A binder for this MBL fold metallo-hydrolase from Gammaproteobacteria faces a chemically mixed site. Loops with exposed backbone lie beside nonpolar patches, and acidic and basic side chains are scattered among them.

Target sequence: MKKVDPLEYPISEKPNFGEPLEVSEDIFLLKMSIPYALDHINLWLLRDAGGWTIVDSGYHSEEVVELWKTVLSGFCNNEPIQKIIITHFHPDHVGMAQWLADTTGAPIYMSQIEYLMTNLACQEYSEKQKGQRSKYFTRFGLPAEKISDLKKKVGGYLNSVPEAPVSYQRLEKSGSITINDEAWQLMQFSGHSPGHICLFNMERKVLISGDQILPSISSNVSVLFNESEANPLADFLYSLQQLSKLDKETRVLPSHGYVFIGVQERARILIDGHQKSLEQLRKFCRVSRTGYECVEEMFGDKLSLFNLSLATGEAMAHLNYLVAKNVLSRSDDPVYRYTTN

Starting minibinder, 94 residues: SFLKYKKEIRNLNPEELKEKGEELLEILKKEKLTKEELEEAVAILASLVEYHREIDKEEALDLIDEIQDKAEENGIEDEDIEDFAYYFRVAFGR

Predicted structure:
Amino acid sequence: MKKVDPLEYPISEKPNFGEPLEVSEDIFLLKMSIPYALDHINLWLLRDAGGWTIVDSGYHSEEVVELWKTVLSGFCNNEPIQKIIITHFHPDHVGMAQWLADTTGAPIYMSQIEYLMTNLACQEYSEKQKGQRSKYFTRFGLPAEKISDLKKKVGGYLNSVPEAPVSYQRLEKSGSITINDEAWQLMQFSGHSPGHICLFNMERKVLISGDQILPSISSNVSVLFNESEANPLADFLYSLQQLSKLDKETRVLPSHGYVFIGVQERARILIDGHQKSLEQLRKFCRVSRTGYECVEEMFGDKLSLFNLSLATGEAMAHLNYLVAKNVLSRSDDPVYRYTTN
Amino acid sequence: SFLKYKKEIRNLNPEELKEKGEELLEILKKEKLTKEELEEAVAILASLVEYHREIDKEEALDLIDEIQDKAEENGIEDEDIEDFAYYFRVAFGR
């Protein structure tokens, strides 16, 4: 297999799950398992005054609980945990946060929006919310059978995050947090999640990026039923532009994949990839299309119910972007139809 | 199963995983394939995509197409294969 990757990877070692790897002075990668095709998350252990700071907590599972117990008593040598910082509310990041807080006594740090999103996601949908979700799928043009099946599927977020953080320390949109007597600049972004926090150490040129920029995969960007007019793709593309302004030697510590250098190059690749998907839709909608037809054009017609839900949200994000740019027109009769201007 | 096999190979270093890639190619040469063989093939490909930085993106896309074609030819319906194909094309194909 040939290498086709313009990024620099300063850390060549692939650590075993649960075995910390130093990636910068006093900063350690802790790889934890996820029970999906994407099978890992990179958590970060940072040496801190008086102990350790944790960035992201992992997916809630018996395996991850046991790995954490081993790390805390072994590698961390039962030293205090000073902070638990959570970048965003997705289950592989927040899922172990309350368990860690209960076990270590450490405060959880989150942006207000991500804290509120976690707590909202942990609640059962009301009958009105289920109705609104069905209306969202109907307007997008999903077949009635698939909408009925999606209504029956339950157990999403609560199965993965059985207990949301009960309290938190707020991370602001900007400013800094001190870890090991060093300032880490707070950067809040939208698009992937509504208040995603990145941490940037300007003096060391180290970025803890979470899911906001990844070296090997593209982060999900979705419209949800409760905010169907949102334009998260615009927010995501804006975030990539902002990240591309960082010093070109910035060492990026991503939540998935290898530590890398090349944030400007990676941001350009991701922007170009989304522009290619948008062009595909522009061409496809030269004939009037439903949103569901756009899902099938983008992602194929062999989607599981889970992936159909994700694909619908992502297709809507692209379509809302194109409508906002006046590249497409949308009509509602009785479902949304999209036509290239 | 796909997840079980992924767990079995997840701690292989990149060179060991590259050798697993050769096993993937041997699986795909067969005309008759079981569901378990296809799940093994897709687990190897998923691990190569995630951990072997030298994988050629276009070759990986061709391999997922071939795995799906082999599943169809053998009358195999498998959500793990289709879920990975979706994930891979969305996440890696950009």

All structures and effects on binding are computed, not measured.

For the F2→S, D56→V design, we'd expect much weaker binding than for the start, which remains the current lead. Binder F2 rests on target A37, and binder D56 on target K2. The variant cannot be placed reliably, so the loss of an aromatic ring and a charge is only a possible explanation.

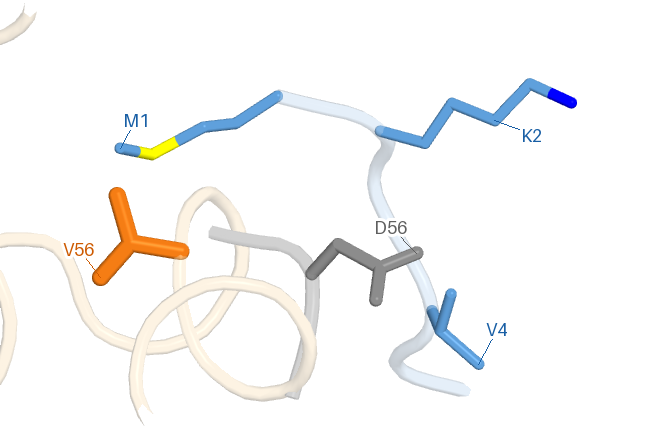
D56→V overlaid on the earlier pose, with the old side chain gray, the new one orange and target M1, K2 and V4 blue. These views use one predicted model apiece and draw its polar contacts as dashes; the text follows the consensus of the predictions, so the two can differ.

If K6→R and E82→D are made, binding is likely to be better, and both mutations carry forward. Like the lysine, R6 forms a salt bridge with target D39 and a hydrogen bond to the target's A37 backbone. Binder position 82 still only grazes target K302. Arginine's broader donor group may suit this loop, but the contacts do not explain the gain.

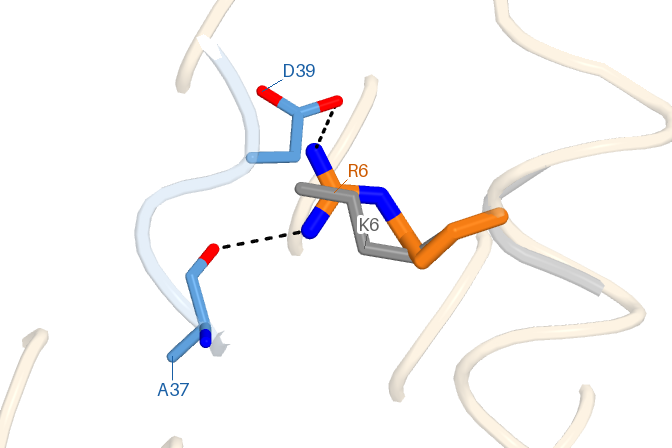
K6→R beside target A37 and D39.

Once D78→L, D80→E and F88→L are made, the predicted interaction is undermined, and the lead stands. None of these positions holds a lasting contact before or after. The effect is probably indirect: elsewhere, some packing is gained, but binder N11 loses its hydrogen bond to the target's F17 backbone.

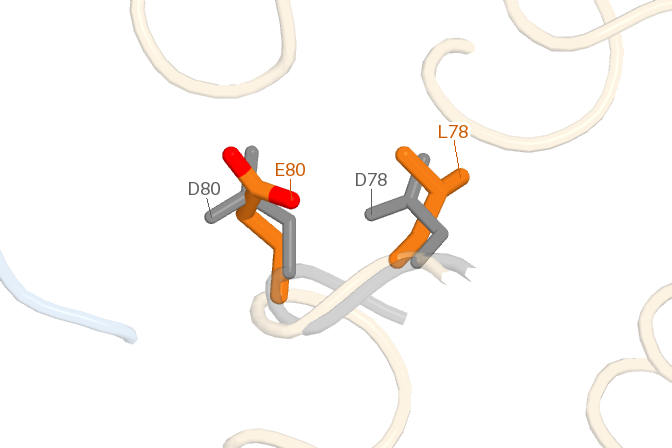
D78→L and D80→E, with no target residue near enough to draw.

With R10→K and Y51→L, modelled binding drops sharply, and neither is kept. Binder R10 pairs with target E63 and lies against F17. In a shifted pose, K10 pairs with target D39 instead and approaches the like charge of K31. Leucine at binder position 51 packs against target Y258 but cannot supply tyrosine's hydrogen bonds to D39 and H40. Either change could be costly.

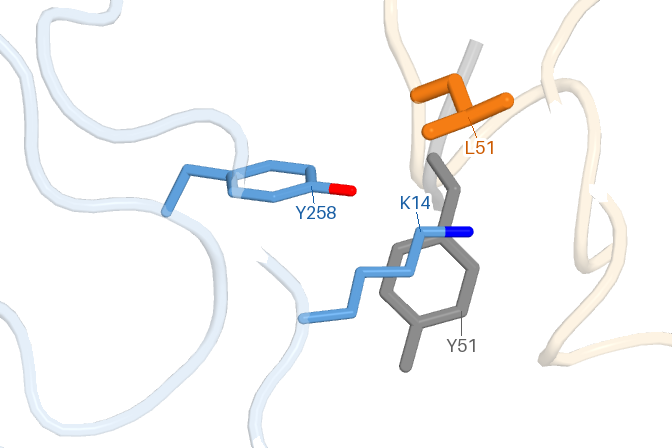
Y51→L near target K14 and Y258, with the old binder overlaid on the new pose.

For the R10→P, R53→M design, we'd expect far weaker binding than for the current lead, so it is set aside. Proline keeps the backbone hydrogen bond to target K14 but gives up target E63 and F17, and it may distort the binder's first helix. M53 leaves target Y9 and Y258, where the arginine rests, and the pose shifts.

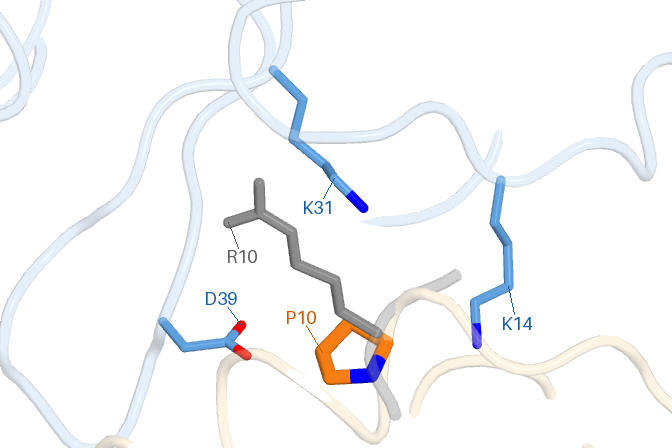
R10→P near target K14, K31 and D39, with the old binder overlaid on the new pose.

If R6→K and V90→K are made, binding is likely to be much poorer, and the lead is unchanged. No dependable pose emerges. Since the starting binder docks with K6, suspicion falls mainly on V90→K, which puts a charge where valine meets the nonpolar ring of target F299.

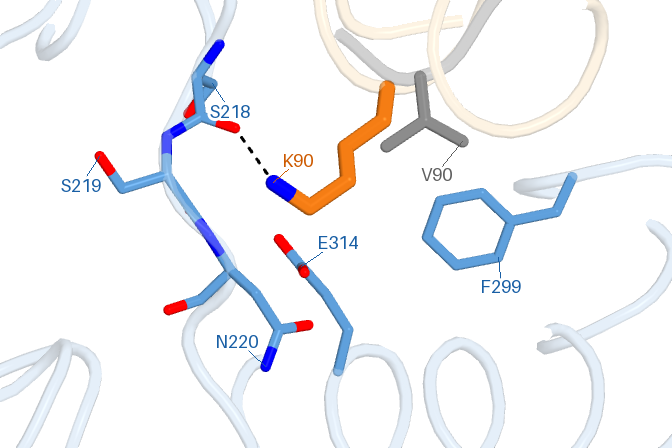
V90→K with target S218, N220, F299 and E314.

Once P14→V, E50→Q and R89→K are made, the predicted interaction is strengthened, and this design becomes the current lead. Q50 keeps the glutamate's packing against target H40 and adds hydrogen bonds to D39 and H40, as a neutral amide can. Binder V14 newly brushes target Y258, while position 89 stays out of steady contact. The gain cannot be assigned to any one mutation.

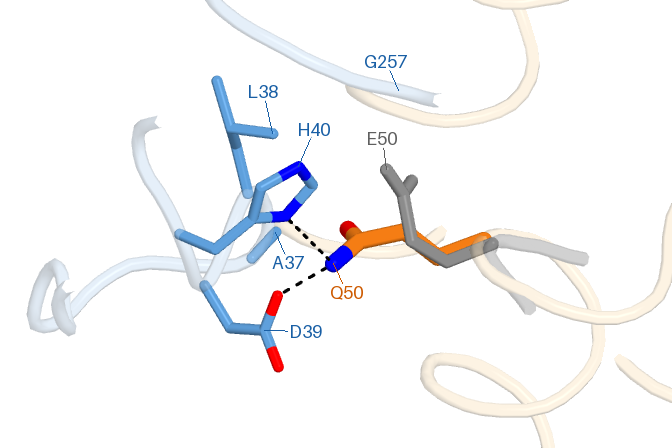
E50→Q beside target A37, L38, D39 and H40.

With Y51→T, Y86→W and R94→E, modelled binding falls steeply, and all three are dropped. The short T51 loses tyrosine's hydrogen bonds to target D39 and H40. Charge reversal at binder position 94 removes a salt bridge with target E314 and a hydrogen bond to S218. W86 keeps tyrosine's packing on target F299, L303, N307 and A311, so the other two mutations seem likelier causes.

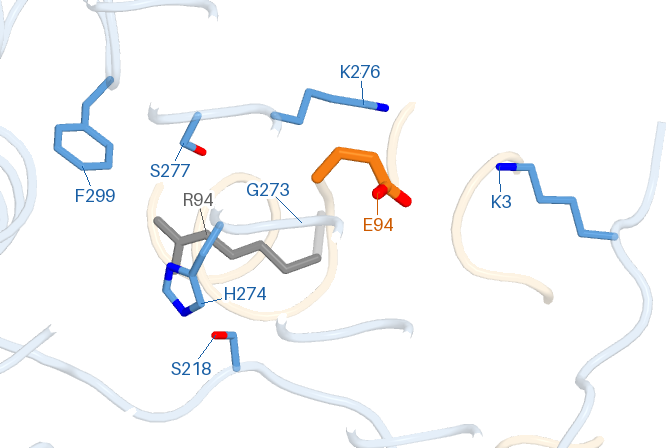
R94→E with target S218, H274, K276 and S277.

For the R6→L, R10→A, Y86→I design, we'd expect much weaker binding, and the lead holds. Replacing the arginines removes salt bridges to target D39 and E63, along with the hydrogen bond to the A37 backbone. Binder I86 still reaches target L303 and N307, but no longer F299 or A311. Both polar and packing losses probably contribute.

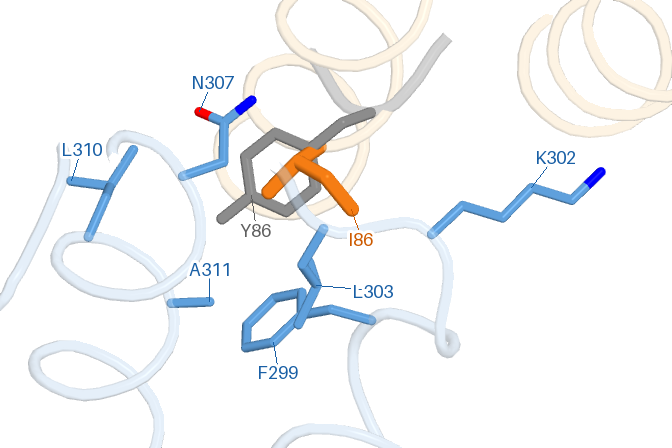
Y86→I among target F299, L303, N307 and A311.

If Y86→R, A91→M and F92→G are made, binding is likely to be far poorer, so none is retained. R86 abandons target F299 and A311 and hydrogen-bonds to the K302 backbone. M91 keeps its backbone bond to target S218 but moves from I217 to S219 and N220. G92 has no ring to lay against target S216 and I217. Together, these changes appear to loosen the nonpolar fit of the binder's last helix.

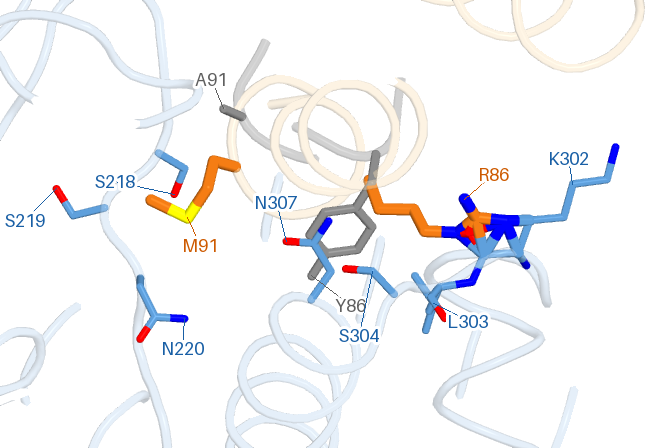
Y86→R and A91→M with target S218, S219, N220, K302, L303 and N307.

Once E8→K, A46→S and Q50→E are made, the predicted interaction is strengthened, and all three pass into the current lead. Binder position 8 still has no steady contact, and S46 just reaches target A37. E50 gives up the glutamine's hydrogen bonds and sits near the like charge of target D39, which suggests those bonds are dispensable. Meanwhile, binder R6 trades its D39 salt bridge for hydrogen bonds to the target backbone at I34 and Y36, and binder L17 settles on target K14. These indirect changes may account for the gain.

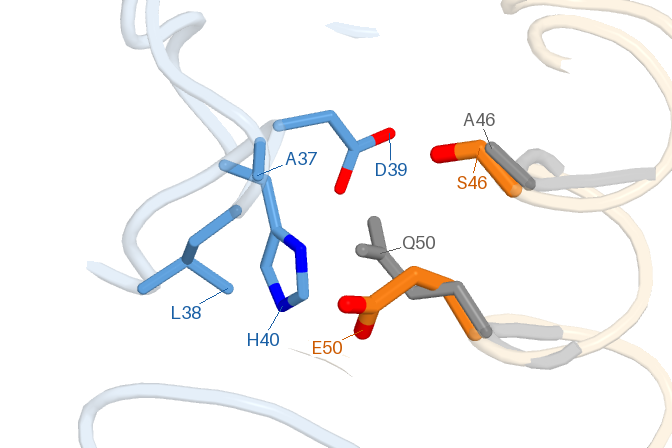
Q50→E and A46→S beside target A37, L38, D39 and H40.

With E50→D, Y86→L and Y87→W, modelled binding drops, and the lead stays. D50 remains near target D39 and adds packing on H40. L86 preserves tyrosine's packing partners but has no hydroxyl to bond with the target's A311 backbone. W87 keeps target A37 and L38 but loses I217. Binder Y51 also lets go of target D39, so several small losses may add up.

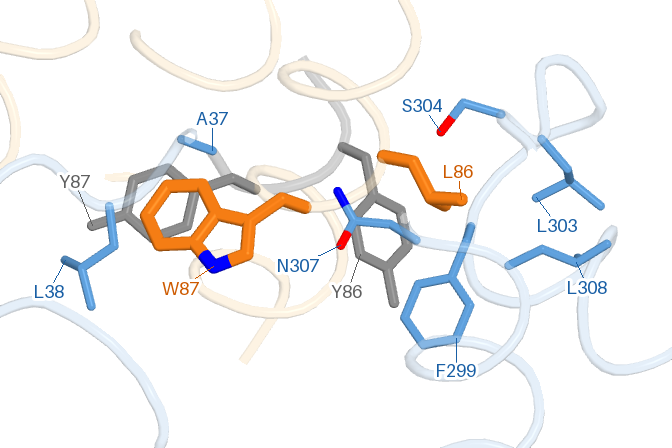
Y86→L and Y87→W with target A37, L38, F299, L303 and N307.

For the R10→K, K70→E design, we'd expect far weaker binding, and it is not adopted. K10 retains the arginine's contacts with target K14, F17 and E63, and binder position 70 has no steady contact in either form. Binder Y51 and Y87 lose packing on target D39 and I217, respectively, but the contacts leave so large a decline mostly unexplained.

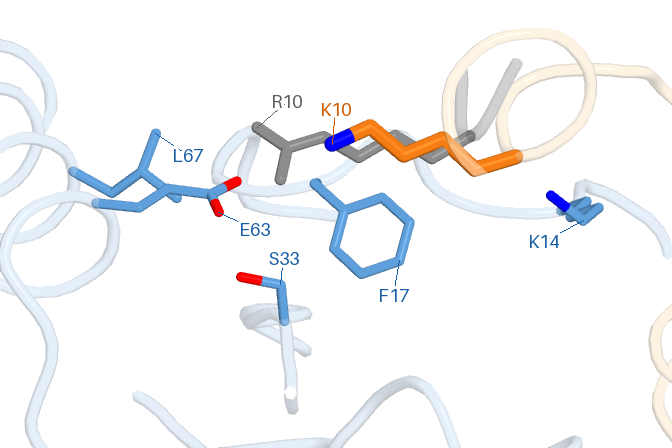
R10→K near target K14, F17 and E63.

If R6→L, Y51→E and D56→N are made, binding is likely to be much poorer, leaving the lead in place. Leucine cannot donate arginine's hydrogen bonds to the target backbone at I34, Y36 and A37. E51 gains a salt bridge with target K14 but forfeits tyrosine's bonds to D39, H40 and Y258. N56 only skims target K2, where the aspartate packs. The pose shifts, plausibly because two polar anchors are removed together.

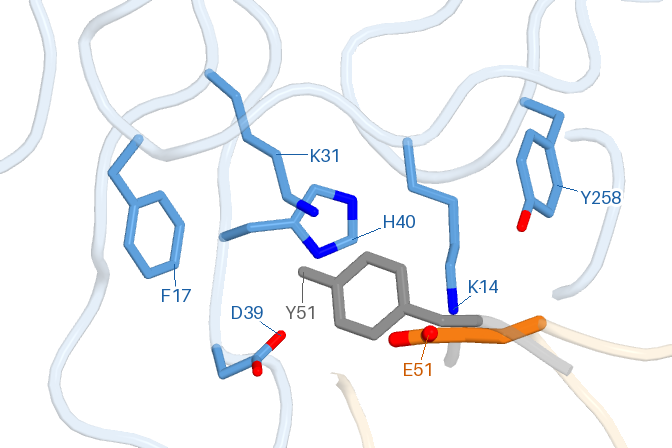
Y51→E among target K14, K31, D39, H40 and Y258.

Once F2→Y and D82→S are made, the predicted interaction is severely undermined, and neither is kept. Both positions go from glancing contact to a hydrogen bond with the target backbone, Y2 at A37 and S82 at K302. However, binder Y51 loses its hydrogen bond to target D39, as does binder R94 with target S218. The new bonds may come at the expense of more useful ones.

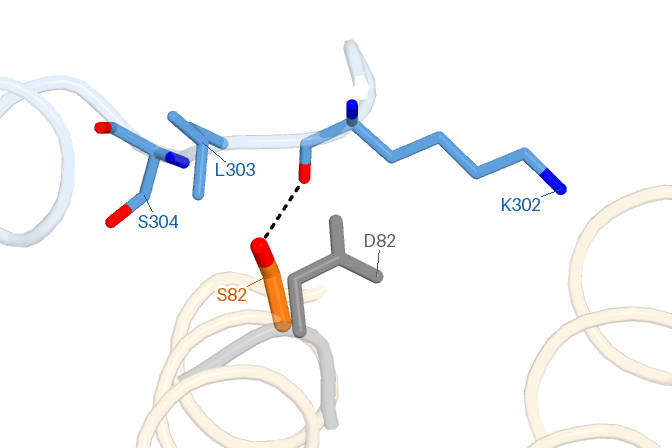
D82→S beside target K302, L303 and S304.

The best design overall is the lead formed by E8→K, A46→S and Q50→E, and it is predicted to bind far better than the start. It carries K6→R, E8→K, P14→V, A46→S, E82→D and R89→K, with position 50 back at glutamate.

Final sequence: SFLKYRKKIRNLNVEELKEKGEELLEILKKEKLTKEELEEAVAILSSLVEYHREIDKEEALDLIDEIQDKAEENGIEDEDIDDFAYYFKVAFGR

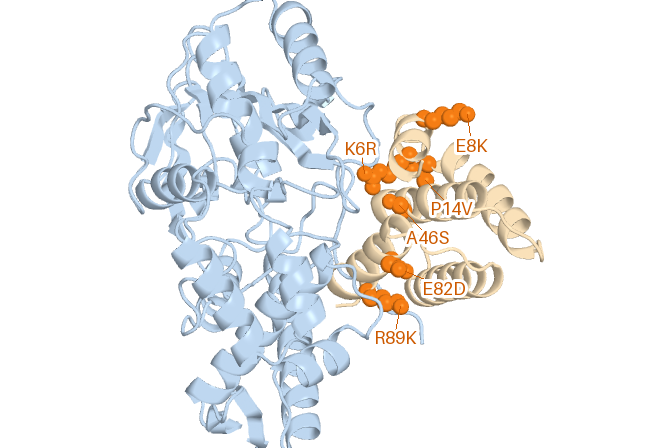
The final complex, with the target pale blue, the binder pale orange and side chains that differ from the start as orange spheres.

The predictions favor a binder that combines polar anchors with a closely fitted nonpolar face, although every design changes several positions, so individual roles are inferred. On the polar side, they favor arginine at binder position 6 to bond with the target backbone at I34, Y36 and A37, arginine at 10 to span target F17 and E63, and tyrosine at 51 to bond with target D39 and H40. Binder position 50 accommodates either glutamate or glutamine.

Along the binder's last helix, the favored set is tyrosine at 86 and valine at 90 against target F299, with tyrosine at 87, a small alanine at 91 and phenylalanine at 92 around target I217. Just beyond it, binder R94 supplies a positive partner for target E314. The predictions argue against shortening or reversing the charge of the anchors, putting charges against target F299, treating lysine as equivalent to binder R10, or adding peripheral hydrogen bonds at the cost of those made by binder Y51.